# Mutations in a nanobody directed at NF-κB p105

The target was the death domain of human NF-κB p105.

Target sequence: QGDMKQLAEDVKLQLYKLLEIPDPDKNWATLAQKLGLGILNNAFRLSPAPSKTLMDNYEVSGGTVRELVEALRQMGYTEAIEVIQAAS

Starting nanobody, numbered sequentially rather than by an antibody scheme: AVQLQASGGGFVQPGGSLRLSCAASGFTFSSYLMAWFRQAPGKEREFVSSISGEGDFNSYADSVKGRFTISRDNSKNTVYLQMNSLRAEDTATYYCAAKPQWNLVVYYDYWGQGTQVTVSS

All structures and binding outcomes described here were computed, not measured.

## L33P/Q101W/L104F

With L33P/Q101W/L104F, binding was expected to decrease relative to the starting design, which remained the reference. Binder Leu33 in CDR1 had rested against target Arg45 and Leu46. Binder Leu104 in CDR3 had covered target Asn27, Trp28 and Ala29, with a backbone hydrogen bond to Trp28. The variant could not be placed reliably, so the loss could not be traced to one mutation.

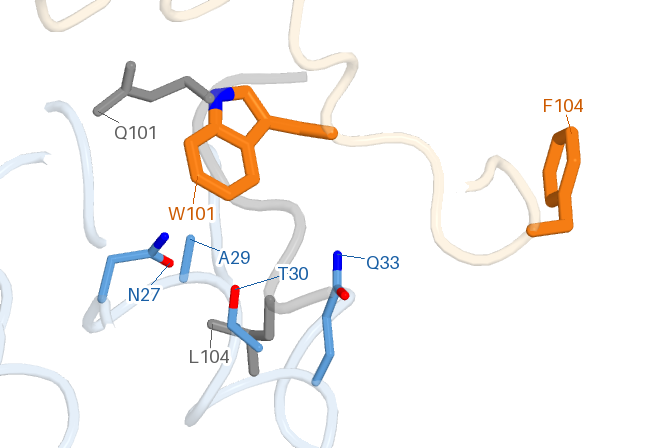
L104F and Q101W near target Asn27, Ala29, Thr30 and Gln33, with the old binder overlaid on the new pose, old side chains gray, new ones orange and target residues blue. Here and below, any dashes link polar atoms that lie close in one sampled model; the description keeps to bonds found in a majority of the models.

## L33F/S50Y/L104N

According to the model, L33F/S50Y/L104N likely diminished binding, and it was set aside. It replaced the same two leucines and binder Ser50 in CDR2, which had hydrogen-bonded to the backbone of target Leu46. Tyrosine would probably struggle to reproduce that short-range bond, but no dependable complex emerged to show it.

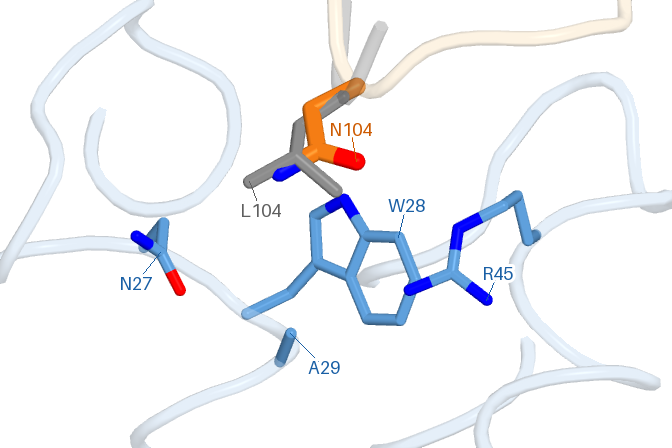
L104N beside target Asn27, Trp28, Ala29 and Arg45.

## L33I/N58H/V106A

For predicted binding, L33I/N58H/V106A was beneficial, and this variant became the reference. Binder Ile33 preserved the packing against target Arg45 and Leu46, while His58, like the asparagine before it, only grazed Leu46. Binder Val106 had leaned on target Glu20 and Pro50, which the smaller alanine scarcely reached. These contacts did not explain the gain.

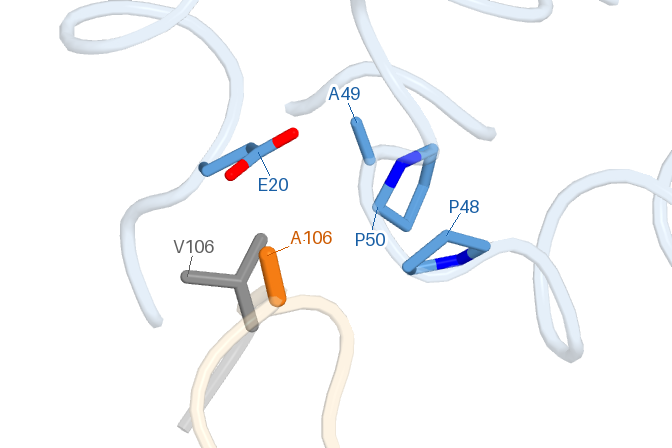
V106A facing target Glu20, Pro48, Ala49 and Pro50.

## W102D/A106N

W102D/A106N made the modelled interaction neither appreciably stronger nor weaker, and the reference stood. Binder residue 102 only brushed target Arg45 before and after, so aspartate formed no evident salt bridge. Binder Asn106 packed against target Glu20 and hydrogen-bonded to it, and binder Ser52 met target Leu46. The cost of desolvating polar groups may have offset these additions.

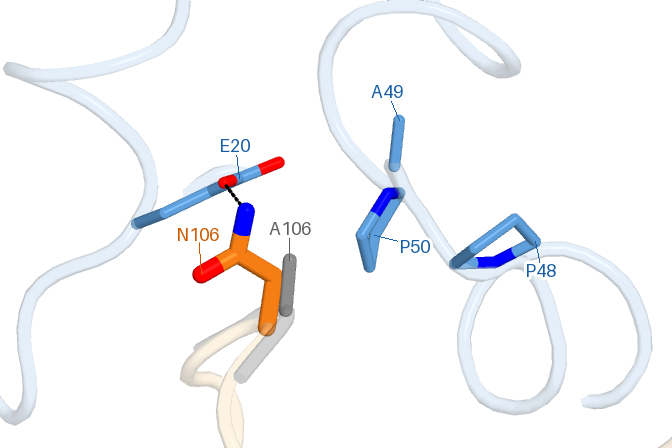
A106N with target Glu20, Pro48, Ala49 and Pro50.

## H58N/K99M/A106V

Applied to the reference, H58N/K99M/A106V strongly disfavored predicted binding and was dropped. All three binder residues had been peripheral: His58 near target Leu46, Lys99 near target Arg45, and Ala106 near target Glu20 and Pro48 to Pro50. Such faint contacts did not account for the loss, and the variant had no reliable binding geometry.

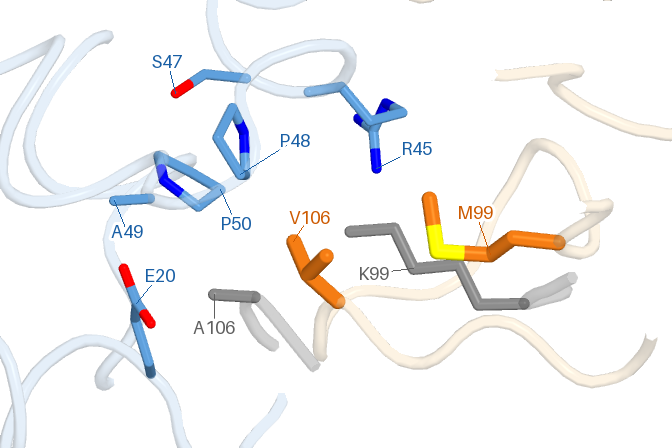
A106V and K99M among target Glu20, Arg45 and Ser47 to Pro50.

## I33V/H58N/A106V

Carrying I33V/H58N/A106V, the nanobody was predicted to bind far less strongly, and the reference was kept. Valine shortened binder residue 33, which had lain against target Arg45 and Leu46, but the new contacts could not be established. This variant and the preceding one both restored binder Asn58 and Val106, casting suspicion on that pair without isolating either.

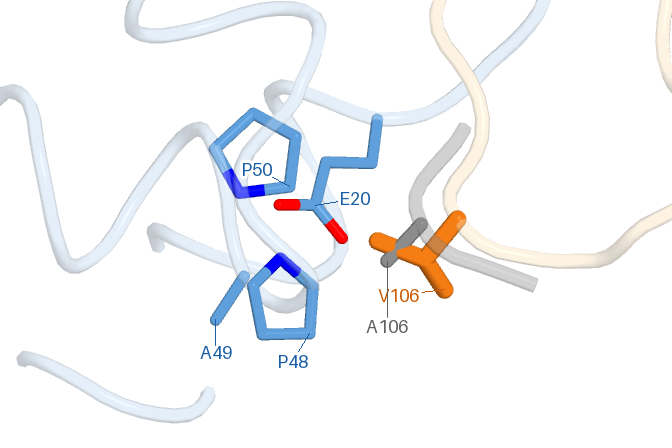
A106V beside target Glu20, Pro48, Ala49 and Pro50.

## F57Y/H58Y/N103S

With F57Y/H58Y/N103S, binding was expected to increase greatly, and all three mutations were carried forward. Binder Tyr57 kept an aromatic ring against target Asn42 and Leu46, and binder Tyr58 stayed at the margin of Leu46. Binder Ser103 skimmed target Arg45, as asparagine had, and now also Trp28.

Elsewhere, binder Ser52 gained packing with target Leu46 and binder Trp102 with target Arg45, while binder Leu104 exchanged target Ala29 for Pro22. The benefit may have come from a resettling of the loops, although no single mutation could be credited.

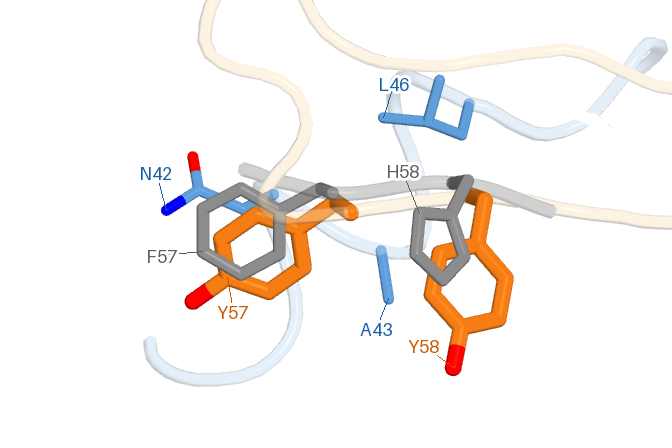
F57Y and H58Y near target Asn42, Ala43 and Leu46.

## L104F

The model indicated that L104F likely had little effect on binding, and it was not retained. Binder Leu104 had contacted target Pro22, Asn27 and Trp28. Phenylalanine lay against Asp23, Asn27 and Ala29 instead, keeping the backbone bond to Trp28. Binder Tyr57 gained a hydrogen bond to target Asn42 and binder Val105 reached target Pro22, but binder Ser52 lost its packing with target Leu46. The exchanges apparently balanced.

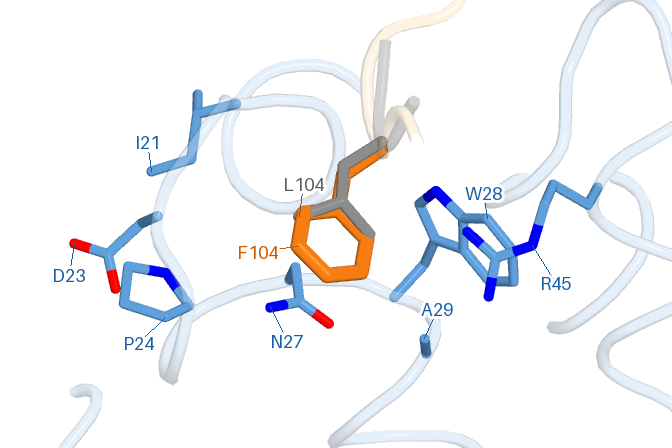
L104F amid target Ile21, Asp23, Pro24, Asn27, Trp28, Ala29 and Arg45.

## L104Q

In terms of computed binding, L104Q was highly detrimental, so leucine stayed. Binder Gln104 kept the backbone bond to target Trp28 but lost the packing against Pro22, Asn27 and Trp28. A new hydrogen bond from binder Lys99 to the target Arg45 backbone did not compensate, nor did contacts of binder Val105 and Ala106 with target Pro22 and Pro50, respectively. The site appeared to need a nonpolar side chain in addition to the backbone bond.

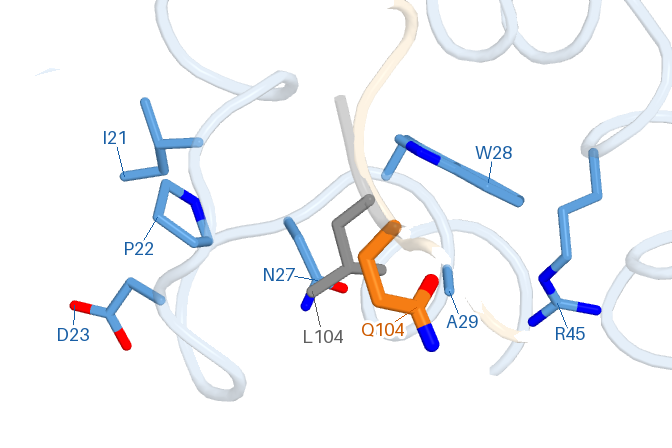
L104Q with target Ile21 to Asp23, Asn27 to Ala29, and Arg45.

## Y57W

Relative to the reference, Y57W left the predicted interaction about as strong, and tyrosine was kept. Binder Trp57 maintained the contacts with target Asn42 and Leu46 and extended to Ala43. The lack of benefit suggested that one ring already covered the useful part of this helical surface.

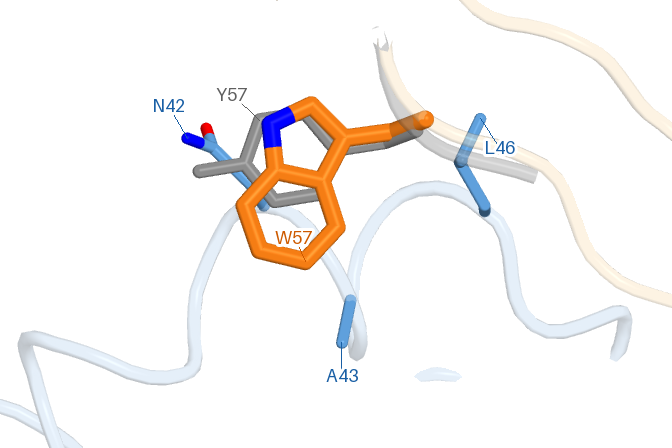
Y57W beside target Asn42, Ala43 and Leu46.

## L104V

Introduced into the reference, L104V slightly favored modelled binding and was carried forward. Binder Val104 gave up target Pro22 but retained the packing against Asn27 and Trp28 and the backbone bond to Trp28. The contacts alone did not explain the small gain. A compact, β-branched side chain may have restrained the loop while keeping the nonpolar character shared by leucine and phenylalanine.

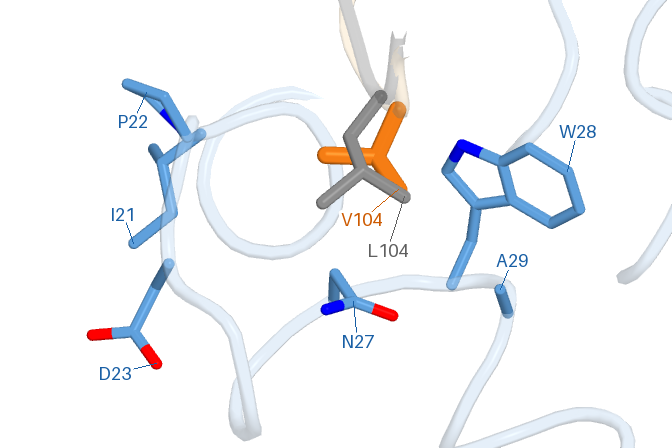
L104V near target Ile21 to Asp23 and Asn27 to Ala29.

## S50F

Once mutated by S50F, the nanobody was expected to bind much less strongly, and serine was retained. Phenylalanine lacked the hydroxyl with which binder Ser50 could bond to the backbone of target Leu46, and its bulk probably crowded the site. No trustworthy complex was obtained, but this inference also fitted the earlier variant containing S50Y.

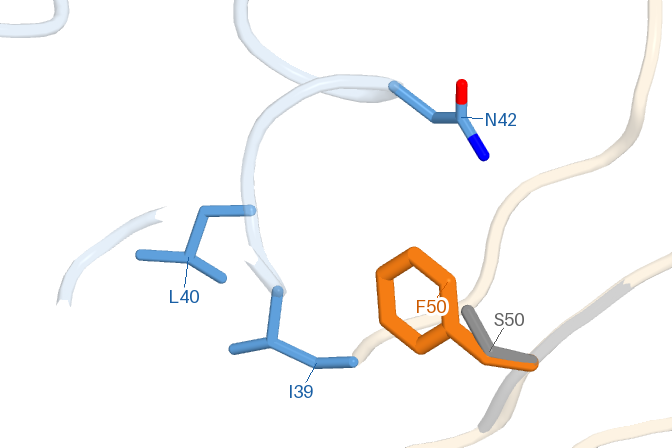
S50F near target Ile39, Leu40 and Asn42, with the old binder overlaid on the new pose.

## V105I

With V105I, binding was predicted to fall below that of the reference, which was unchanged. Binder Val105 had nestled against target Ile21 and Pro22, whereas isoleucine held only Pro22, although binder Ile33 gained contact with target Leu46. The extra carbon apparently fitted this target loop less well.

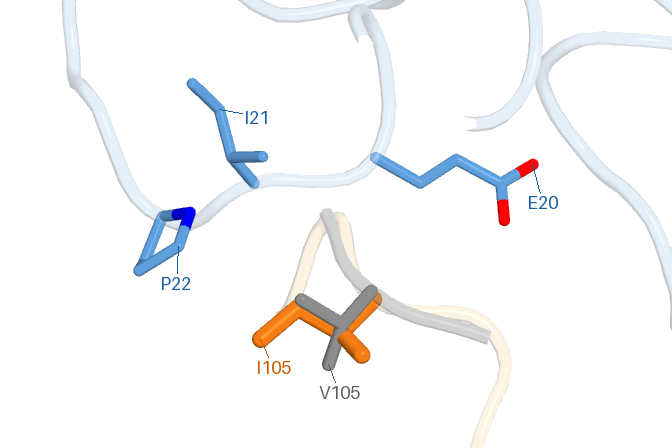
V105I facing target Glu20, Ile21 and Pro22.

## S52W/Y57I/S59V

By the model's account, S52W/Y57I/S59V likely weakened binding, and it was not adopted. Binder Ser52 had hardly reached target Leu46, while tryptophan spread over Asn42, Arg45 and Leu46. Binder Ile57 kept target Leu46 but lost Asn42, and binder Val59 touched Leu46 as serine had. Binder Ile33 also gained packing with target Leu46, and binder Lys99 bonded to the target Arg45 backbone. Losing the aromatic ring at position 57 may have outweighed these additions, but that mutation was not tested alone.

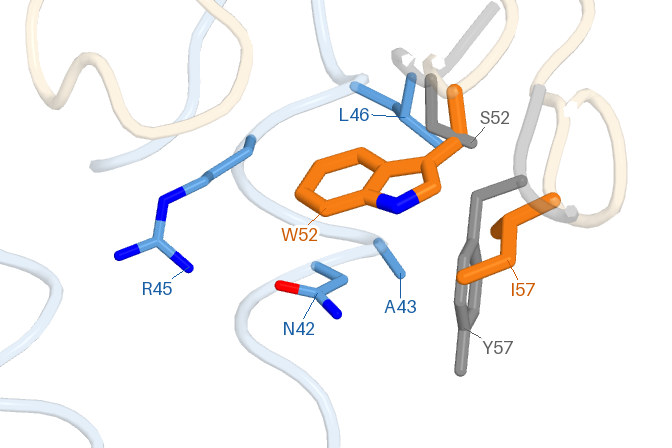
Y57I and S52W beside target Asn42, Ala43, Arg45 and Leu46.

## The final design

The best design was the reference established by L104V. It differed from the start by L33I/F57Y/N58Y/N103S/L104V/V106A and was predicted to bind far better, through a confidently modelled interface.

Final sequence: AVQLQASGGGFVQPGGSLRLSCAASGFTFSSYIMAWFRQAPGKEREFVSSISGEGDYYSYADSVKGRFTISRDNSKNTVYLQMNSLRAEDTATYYCAAKPQWSVVAYYDYWGQGTQVTVSS

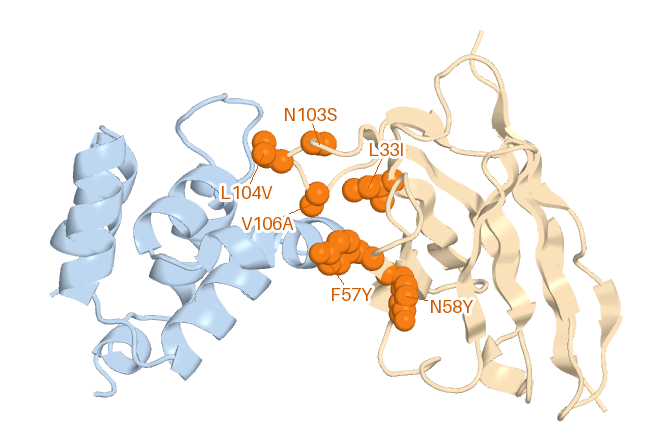
The whole final complex, with the target pale blue, the binder pale orange and side chains that differ from the start as orange spheres.

## What the predictions favored

Around the target's helical Asn42, Arg45 and Leu46, the predictions favored a binder with a small hydrogen-bonding serine at position 50 and an aromatic residue at 57, where tyrosine and tryptophan served about equally. Binder Ile33 and Trp102 packed against target Arg45, binder Ser59 against target Leu46, and binder framework Phe47 against target Pro48.

At target Asn27 and Trp28, they favored a backbone hydrogen bond supported by a nonpolar side chain at binder position 104, with valine narrowly preferred. Binder Val105 suited target Ile21 and Pro22. Binder Tyr58, Ser103 and Ala106 arrived in favorable combinations, but their individual value was unresolved.

The mutations to avoid were a bulky ring at binder position 50, a polar amide at 104 and enlargement to isoleucine at 105. Additional contacts alone did not reliably improve predicted binding.